Nanobody variants against the DUF6497 family protein of Alloyangia pacifica

The target is a DUF6497 family protein from the bacterium Alloyangia pacifica.

Target sequence: MTPGLATAQEESAVAVPSGMPVTFYEALAESATVQRFRFLAPQIGGAAPRSFDEVAADMQHLCDSFALPRVGQSGVIPELIVISFMAEPVDAGVMSPEIRQYFEAYSPRNGACVWEAF

Starting nanobody, with residues numbered sequentially along the chain: EVQLVESGGGLVQAGGSLRLSCAASGFEAIDELMTWYRQAPGKEREWVAAIRPGGSTRYADSVKGRFTISRDNSKNTVYLQMNSLKPEDTAVYYCNVALLDLANRLLRYWGQGTQVTVSS

Folding the sequences together gives this model.
Amino acid sequence: MTPGLATAQEESAVAVPSGMPVTFYEALAESATVQRFRFLAPQIGGAAPRSFDEVAADMQHLCDSFALPRVGQSGVIPELIVISFMAEPVDAGVMSPEIRQYFEAYSPRNGACVWEAF
Amino acid sequence: EVQLVESGGGLVQAGGSLRLSCAASGFEAIDELMTWYRQAPGKEREWVAAIRPGGSTRYADSVKGRFTISRDNSKNTVYLQMNSLKPEDTAVYYCNVALLDLANRLLRYWGQGTQVTVSS
Repeated sequence: MTPGLATAQEESAVAVPSGMPVTFYEALAESATVQRFRFLAPQIGGAAPRSFDEVAADMQHLCDSFALPRVGQSGVIPELIVISFMAEPVDAGVMSPEIRQYFEAYSPRNGACVWEAF
Repeated sequence: EVQLVESGGGLVQAGGSLRLSCAASGFEAIDELMTWYRQAPGKEREWVAAIRPGGSTRYADSVKGRFTISRDNSKNTVYLQMNSLKPEDTAVYYCNVALLDLANRLLRYWGQGTQVTVSS
């Protein structure tokens, strides 16, 4: 199993509509029907954090352009795709209440991510 | 402990209005995605309206222009103002929160629901 350190440049930096730096961190099978794609977005933390509303379109974009093509390659289409941002690296399942995180959930429909499913 | 308590349902004539409330405890509603769903008898639960952290809102096509979701952060309460009600709006209305818990797990919590009945 490749740890989260593998080839950050090829899979990591991702362009988003807001222009903020975003780095892909990992994809998780949250359950048999839910896939979560985790991204580092340092600018949602710190003293002057970007708000959820400022970056909500970034999460939609990442679902459509990053996550959806990748779940299609697996051959099993999830019921939900979850896009999450974290201000700093945090392992799933580890208590980190001080680290700012945002997320959105989408249903894949007709080749697009639809926010109406959550 | 996370709790959501809906209120404000009732019987109303078509064309009338109701305001539903969802009192939240165990988390801060301003920080989370808060959503209203509804379920009519024999039908699947359907999404109605959502309010994001920071206040932006989104609505199902069937309720746009008639329903308004809002939040009062001082009361940690989310509202659904329902105007121009139609018989097809008859359902149990549920408040929902989706959050990452302290262990960074995605969890959904539901209230018990409040009945809305729209008579013709």

Every structure here was computed, and every effect on binding comes from a computed interface score; nothing was measured in a laboratory.

The starting design served as the running best for a variant with three replacements: arginine 58 to lysine, leucine 102 to tyrosine and asparagine 104 to valine. Arg58, in the second binding loop (CDR2), packed on the target's Trp115. Leu102 and Asn104 lie in the third loop (CDR3); Leu102 packed on the target's Met95, while Asn104 packed on Ala92 and used its backbone to hydrogen-bond with Arg36. Binding after these replacements was predicted to be weaker, so the starting design was kept. The model gave no reliable placement for the new side chains. Valine's lack of a polar group near the target's Arg36 may have cost something, but three changes came together.

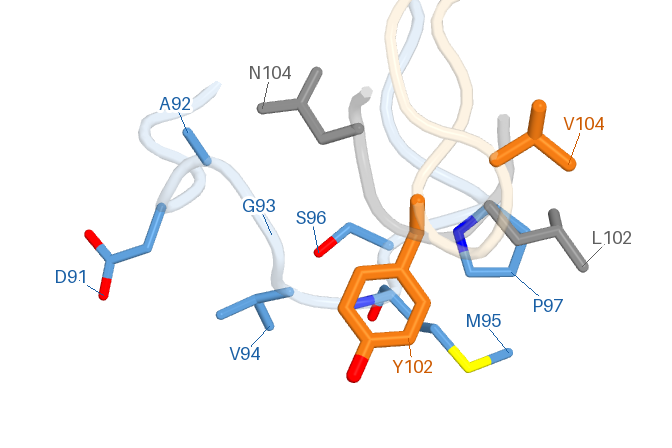
Asparagine 104 to valine and leucine 102 to tyrosine, old side chains gray and new ones orange, laid onto the earlier pose near the target's Ala92, Gly93, Met95 and Pro97 in blue. Throughout, dashed lines are the polar contacts of just the one model drawn; a bond that most other predictions lack is treated as absent in the text.

The next variant combined arginine 52 to phenylalanine, leucine 102 to valine and arginine 108 to methionine. Arg52, in CDR2, packed on the target's Phe52 and Trp115 and formed a salt bridge with Glu104. In CDR3, Leu102 touched Met95 and Arg108 lay against Phe118. The variant's predicted grip on the target loosened, and the running best stayed as it was. The new contacts could not be read with confidence. A likely contributor is that phenylalanine has no positive charge to pair with the target's Glu104, though the other two replacements may share the blame.

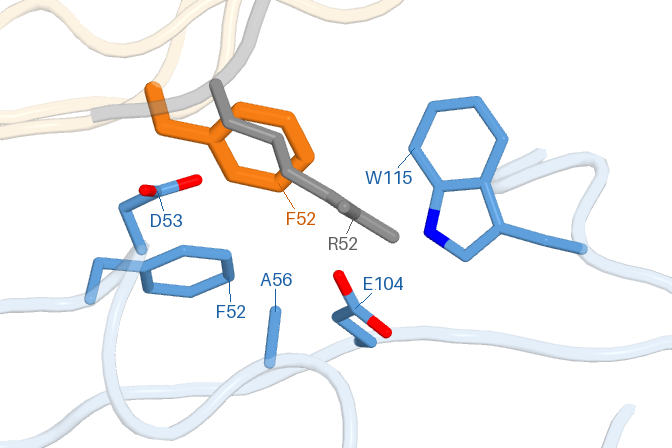
Arginine 52 to phenylalanine, shown with the target's Phe52, Asp53, Glu104 and Trp115.

A single replacement followed in CDR2: glycine 54 to histidine. Gly54 had only a marginal contact with the target's Asp53. The histidine variant versus the running best: the variant was predicted to bind much tighter, and it became the new running best. His54 itself made no steady contact with the target. The modelled gains lay in the first loop (CDR1), where Ile30 packed on Gln101, and Asp31 packed on Phe103 and hydrogen-bonded through its side chain to that residue's backbone. Pro53 lost its packing on Phe52. The contacts do not show how histidine would bring this about.

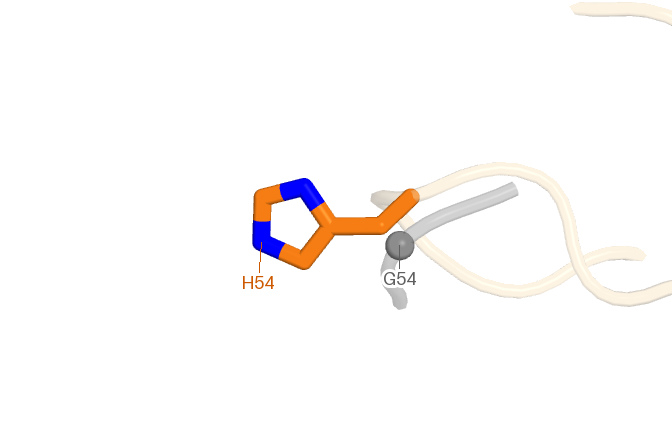
Glycine 54 to histidine, with the old binder laid onto the new pose; no target residue is close enough to be drawn.

Attention then moved to CDR1, with isoleucine 30 to threonine as the only change. Ile30 packed on the target's Gln101. With this replacement, the binder was expected to hold the target far less strongly, and isoleucine was retained. No dependable position emerged for Thr30. Threonine is smaller and more polar than isoleucine, so a loss of nonpolar packing is a reasonable inference.

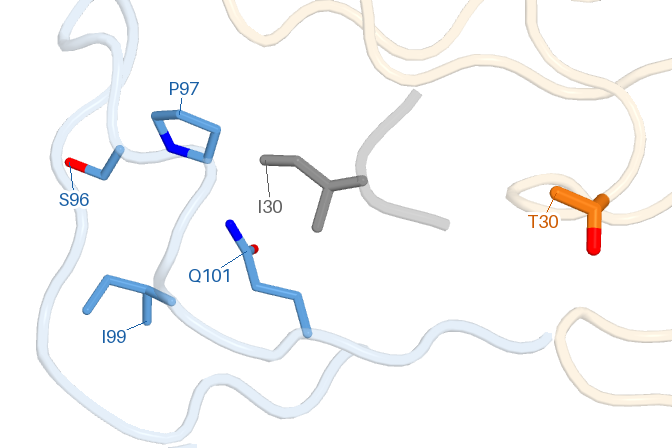
Isoleucine 30 to threonine, laid onto the earlier pose beside the target's Ser96, Pro97, Ile99 and Gln101.

Another variant carried aspartate 31 to phenylalanine, arginine 52 to glycine and leucine 102 to aspartate. Asp31 packed on the target's Phe103 and hydrogen-bonded to its backbone. Arg52 now packed on Phe52, hydrogen-bonded to the backbone of Phe103 and kept its salt bridge with Glu104. Leu102 still packed on Met95. Bearing these three substitutions, the binder was predicted to bind the target far less strongly, and none was carried forward. The new contacts were too uncertain to interpret. Glycine has no side chain with which to replace arginine's charge and reach, which probably hurt, but the effect cannot be assigned to one position.

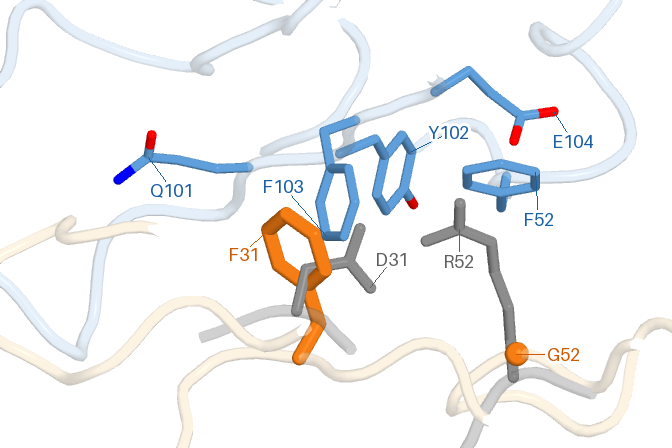
Aspartate 31 to phenylalanine and arginine 52 to glycine, laid onto the earlier pose near the target's Phe52, Tyr102, Phe103 and Glu104.

Two neighbors in CDR3 changed together: leucine 102 to phenylalanine and alanine 103 to phenylalanine. Leu102 packed on the target's Met95, and Ala103 shared a backbone-to-backbone hydrogen bond with Gly93. By the model's reckoning, this variant was a stronger binder than the running best, and it took that place. Phe102 packed on Met95 and Pro97 and formed a backbone-to-backbone hydrogen bond with Ser96. Phe103 packed on Gly93, Val94 and Met95, though its earlier backbone bond was no longer seen. Elsewhere, Leu106 gained packing on Arg36. The added nonpolar contact from the pair is a plausible reason; neither residue can be given the credit alone.

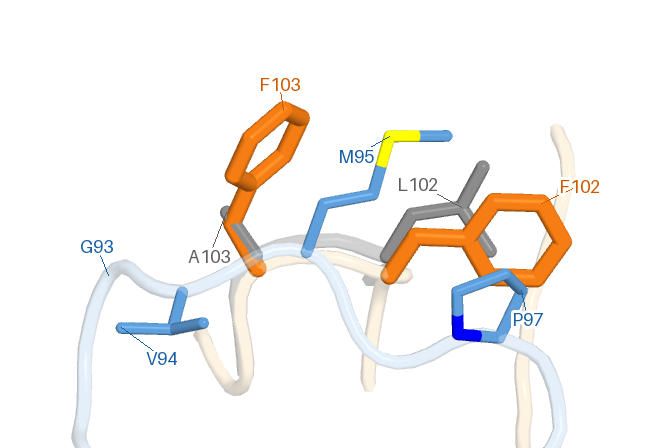
Leucine 102 to phenylalanine and alanine 103 to phenylalanine, with the target's Gly93, Val94, Met95 and Pro97.

Back in CDR2, arginine 58 to methionine was tried by itself. Arg58 packed on the target's Trp115 and, in this running best, also formed a salt bridge with Glu104. Binding after the replacement was predicted to be far weaker, so arginine stayed. Met58 still packed on Trp115 but could not form the salt bridge. Ile30 lost its contact with Gln101, and Asp31 lost its packing on Tyr102 and its hydrogen bond to the backbone of Phe103. Small gains by Pro53 and Asn104 did not offset this. The missing charge and the disturbed CDR1 contacts may both have mattered; the model does not separate them.

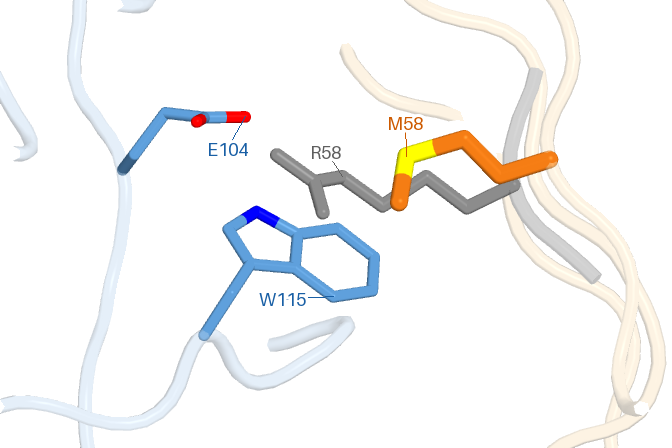
Arginine 58 to methionine, beside the target's Glu104 and Trp115.

The following variant joined proline 53 to glycine in CDR2 with asparagine 96 to threonine and leucine 106 to phenylalanine in CDR3. Pro53 and Asn96 had no steady target contact. Leu106 packed on the target's Glu30, Arg36, Val82, Phe103 and Phe118, and its backbone hydrogen-bonded to Glu30. The variant's predicted grip tightened, and all three replacements were carried forward. Gly53 and Thr96 still made no steady contact. Phe106 kept the backbone bond and packed on Glu30, Val34, Leu80, Val82 and Phe103. An aromatic ring filling this largely nonpolar patch is a likely help, but the three changes were not tested apart.

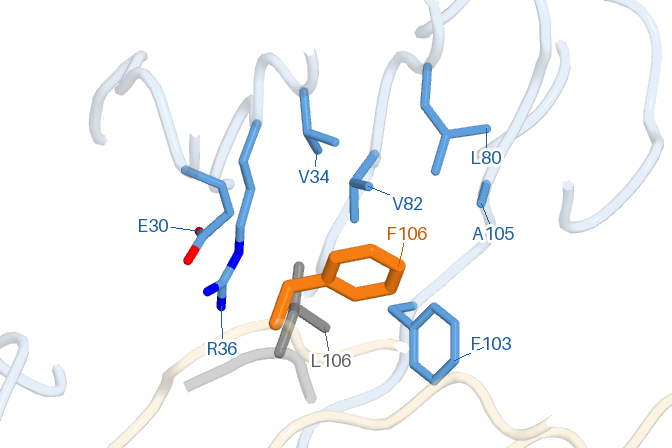
Leucine 106 to phenylalanine, amid the target's Glu30, Val34, Leu80, Val82 and Phe103.

Next came phenylalanine 102 to leucine with arginine 108 to alanine, both in CDR3. Phe102 packed on the target's Met95 and Pro97 and held the backbone bond with Ser96; Arg108 packed on Leu80 and Phe118. This variant versus the running best: the two were predicted to bind about the same, and the running best was left unchanged. Leu102 kept Met95 and the backbone bond but lost Pro97, while Ala108 kept only Phe118. The surviving contacts probably explain the small effect.

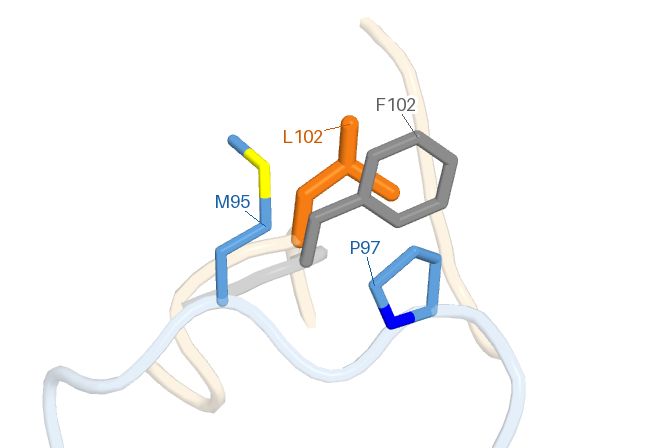
Phenylalanine 102 to leucine, shown with the target's Met95 and Pro97.

Leucine 100 to isoleucine was a lone replacement in CDR3. Leu100 packed on the target's Gln101 and Phe103. If the binder were edited this way, it would be expected to bind about as strongly as before; leucine was kept. Ile100 retained both contacts and added packing on Arg36. The two side chains are similar in size and equally nonpolar, which fits the result.

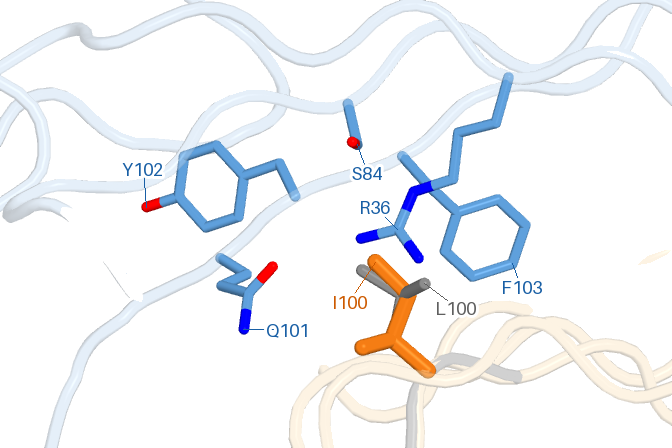
Leucine 100 to isoleucine, near the target's Arg36, Gln101, Tyr102 and Phe103.

The same position changed again, this time leucine 100 to arginine, alongside asparagine 104 to lysine. Leu100 had the contacts just described. Asn104 packed on the target's Val90 and hydrogen-bonded to Arg36 through both its backbone and its side chain. Bearing both substitutions, the binder was predicted to bind the target far less strongly, and neither was adopted. No trustworthy new contacts were available. Both changes put positive charge near the target's Arg36, so repulsion is a likely factor, without showing which replacement did more harm.

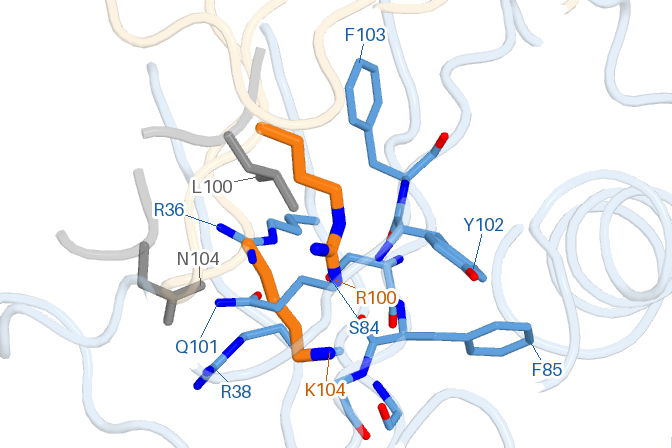
Asparagine 104 to lysine and leucine 100 to arginine, laid onto the earlier pose near the target's Arg36, Arg38, Gln101 and Phe103.

Three replacements were then combined: arginine 52 to lysine, phenylalanine 106 to tyrosine and arginine 108 to alanine. Arg52 packed on the target's Phe52, bonded to the backbone of Phe103 and paired with Glu104. Phe106 occupied its nonpolar patch around Val34, Leu80, Val82 and Phe103, and Arg108 packed on Leu80 and Phe118. By the model's reckoning, this variant was a much weaker binder than the running best, which therefore stood. Its contacts could not be placed reliably. Tyrosine would bring a polar hydroxyl to a mostly nonpolar patch, a possible cost, but lysine 52 may matter as much.

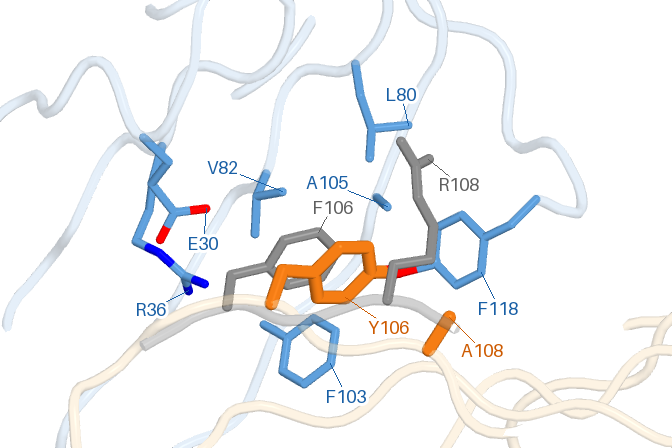
Phenylalanine 106 to tyrosine and arginine 108 to alanine, with the target's Glu30, Leu80, Val82, Phe103 and Phe118.

Another pairing linked CDR1 and CDR3: isoleucine 30 to tyrosine and phenylalanine 106 to lysine. Ile30 packed on the target's Pro97 and Gln101, while Phe106 held the contacts already described. Binding after this pair of replacements was predicted to be far weaker, and both were dropped. Tyr30 made contacts of its own, packing on Met95, Ser96 and Pro97 and hydrogen-bonding to the backbone of Ser96. Lys106 had no steady contact, and the whole binder shifted its pose. Placing a charged chain where an aromatic one had met nonpolar residues is the likelier problem, though tyrosine 30 was not tested alone.

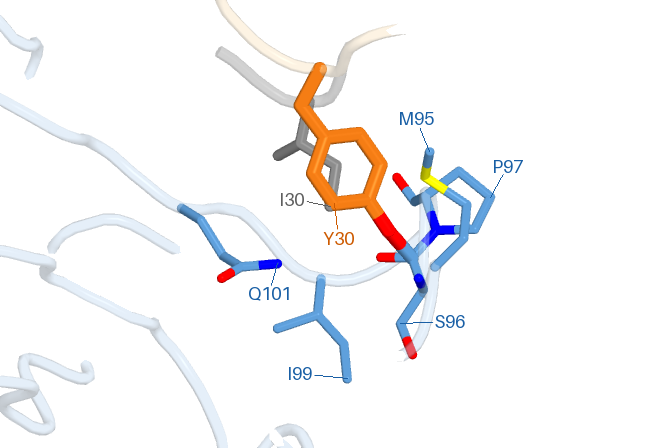
Isoleucine 30 to tyrosine, beside the target's Met95, Ser96, Pro97 and Gln101.

The next variant carried arginine 58 to tyrosine, phenylalanine 103 to methionine and asparagine 104 to serine. Arg58 packed on the target's Trp115 and paired with Glu104; Phe103 packed on Met95; Asn104 packed on Val90 and made its two kinds of hydrogen bond to Arg36. The variant's predicted grip on the target tightened, making it the new running best. Tyr58 kept Trp115 without the salt bridge. Met103 packed on Gly93, Val94 and Met95 and formed a backbone-to-backbone bond with Gly93. Ser104 kept its backbone bond to Arg36, and its side chain hydrogen-bonded to Arg36, Arg38 and Gln101. This fuller set of polar and nonpolar contacts in CDR3 may explain the gain, which belongs to the combination.

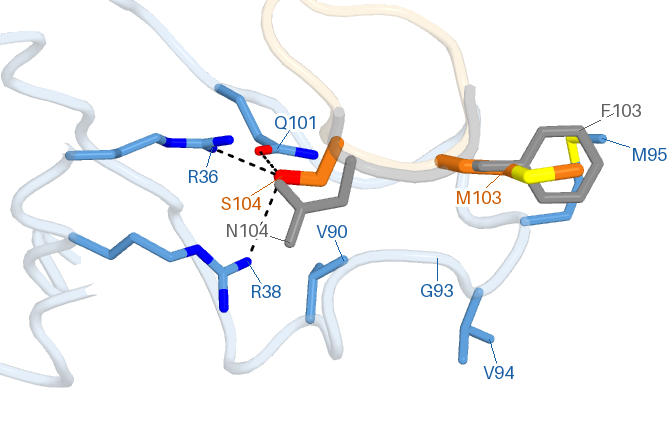
Asparagine 104 to serine and phenylalanine 103 to methionine, with the target's Arg36, Arg38, Gly93, Met95 and Gln101.

Aspartate 31 to valine, alanine 98 to leucine and leucine 99 to histidine were introduced together. Asp31 packed on the target's Tyr102 and Phe103 and bonded to the backbone of Phe103. Ala98 packed on Phe103, which Leu99 only grazed. This variant versus the running best: it was predicted to bind far more weakly, and the running best remained. Val31 had no steady contact, while Leu98 and His99 touched the target much as their predecessors had. Ile30 also lost Pro97 and Gln101, and Leu33 lost Ala117. Weakened CDR1 contacts are the probable reason, but the three changes were not separated.

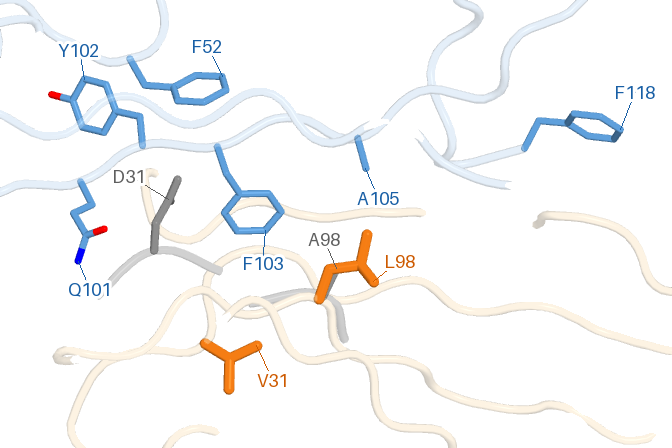
Alanine 98 to leucine and aspartate 31 to valine, near the target's Phe52, Tyr102, Phe103 and Phe118.

Glutamate 32 to leucine changed one CDR1 residue. Glu32 had only a slight contact with the target's Phe103. If the binder carried this replacement, it would be expected to bind about as strongly; glutamate stayed. Leu32 made the same slight contact, consistent with a position that contributes little directly.

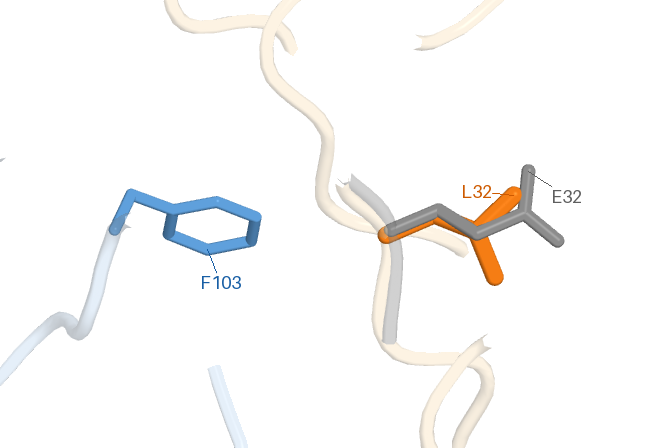
Glutamate 32 to leucine, shown with the target's Phe103.

Arginine 52 to tyrosine tested that CDR2 position without companions. Arg52 packed on the target's Phe52, hydrogen-bonded to the backbone of Phe103 and formed a salt bridge with Glu104. Bearing this substitution, the binder was predicted to bind the target less strongly, and arginine was retained. Tyr52 kept the packing and the bond to the backbone of Phe103, but met Glu104 through a hydrogen bond without the opposite charge. That loss of charge pairing is a likely reason. Asp31 also lost its packing on Tyr102 and its bond to the backbone of Phe103.

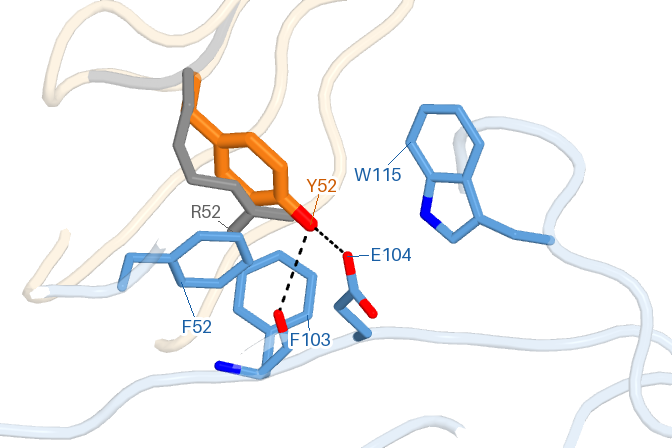
Arginine 52 to tyrosine, beside the target's Phe52, Phe103, Glu104 and Trp115.

A further variant combined aspartate 31 to threonine and threonine 35 to valine in CDR1 with phenylalanine 102 to asparagine in CDR3. Asp31 had the contacts with Tyr102 and Phe103 described above. Thr35 packed on the target's Ala117 and hydrogen-bonded to its backbone. Phe102 packed on Met95 and Pro97 and shared the backbone bond with Ser96. By the model's reckoning, the variant was about as good a binder as the running best, which was not replaced. Thr31 still packed on Phe103, Val35 packed on Ala117 and Phe118, and Asn102 kept all of Phe102's contacts. Enough packing probably survived to cover the lost hydrogen bonds.

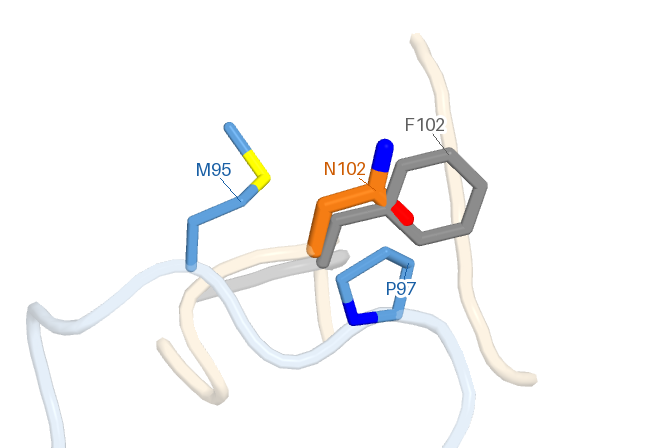
Phenylalanine 102 to asparagine, with the target's Met95 and Pro97.

Arginine 52 to methionine, phenylalanine 102 to tyrosine and serine 104 to leucine made up another variant. Arg52 and Phe102 had the contacts already given, and Ser104 bonded to the target's Arg36, Arg38 and Gln101. Binding after these replacements was predicted to be far weaker, so the running best stood. The model offered no reliable new contacts. Methionine cannot pair with Glu104, nor can leucine's side chain hydrogen-bond to the arginines; either loss, or both, could account for the drop.

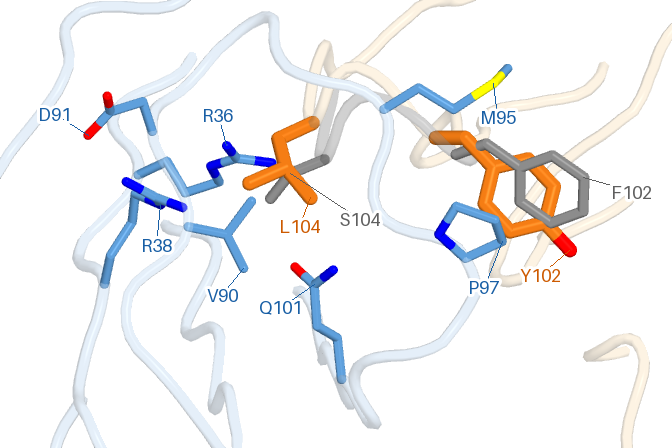
Serine 104 to leucine and phenylalanine 102 to tyrosine, near the target's Arg36, Arg38, Met95, Pro97 and Gln101.

The best design overall was therefore the variant that brought in Tyr58, Met103 and Ser104, on top of His54, Gly53, Thr96, Phe102 and Phe106. It was predicted to bind far more strongly than the starting design.

Best design: EVQLVESGGGLVQAGGSLRLSCAASGFEAIDELMTWYRQAPGKEREWVAAIRGHGSTYYADSVKGRFTISRDNSKNTVYLQMNSLKPEDTAVYYCTVALLDFMSRFLRYWGQGTQVTVSS

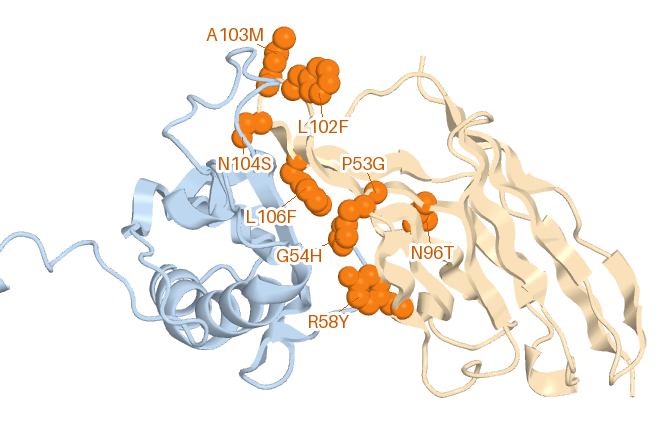
The whole complex of the best design, target pale blue and binder pale orange, with side chains that differ from the starting design as orange spheres.

Taken together, the predictions favored a binder that matches charge at the edge of this site and fills its nonpolar surfaces. Position 52 wanted arginine, facing the target's Glu104 and Phe52: tyrosine alone weakened predicted binding, and phenylalanine, glycine, lysine and methionine all appeared in weaker combinations. Position 106 favored a large nonpolar side chain against Val34, Leu80, Val82 and Phe103; phenylalanine arrived in an improved group, while tyrosine and lysine sat in much weaker ones. Position 100 accepted leucine or isoleucine, and arginine there is best avoided, though it was tested only with another change. Position 104, near Arg36 and Arg38, favored a small polar residue such as serine over valine, leucine or lysine, again judging from combinations.

In CDR1, isoleucine 30 was worth keeping, since threonine alone cost much. Position 31 needed to keep its packing on Phe103: threonine was tolerated in company, while valine and phenylalanine came in much weaker sets. At position 58, tyrosine against Trp115 belonged to an improved group, whereas methionine alone did badly. Position 103 favored a sizeable nonpolar residue, with methionine in the best design. Position 102 was more forgiving, as leucine and asparagine each appeared in variants that held steady. Histidine 54 brought a large predicted gain on its own, for reasons its contacts leave unexplained.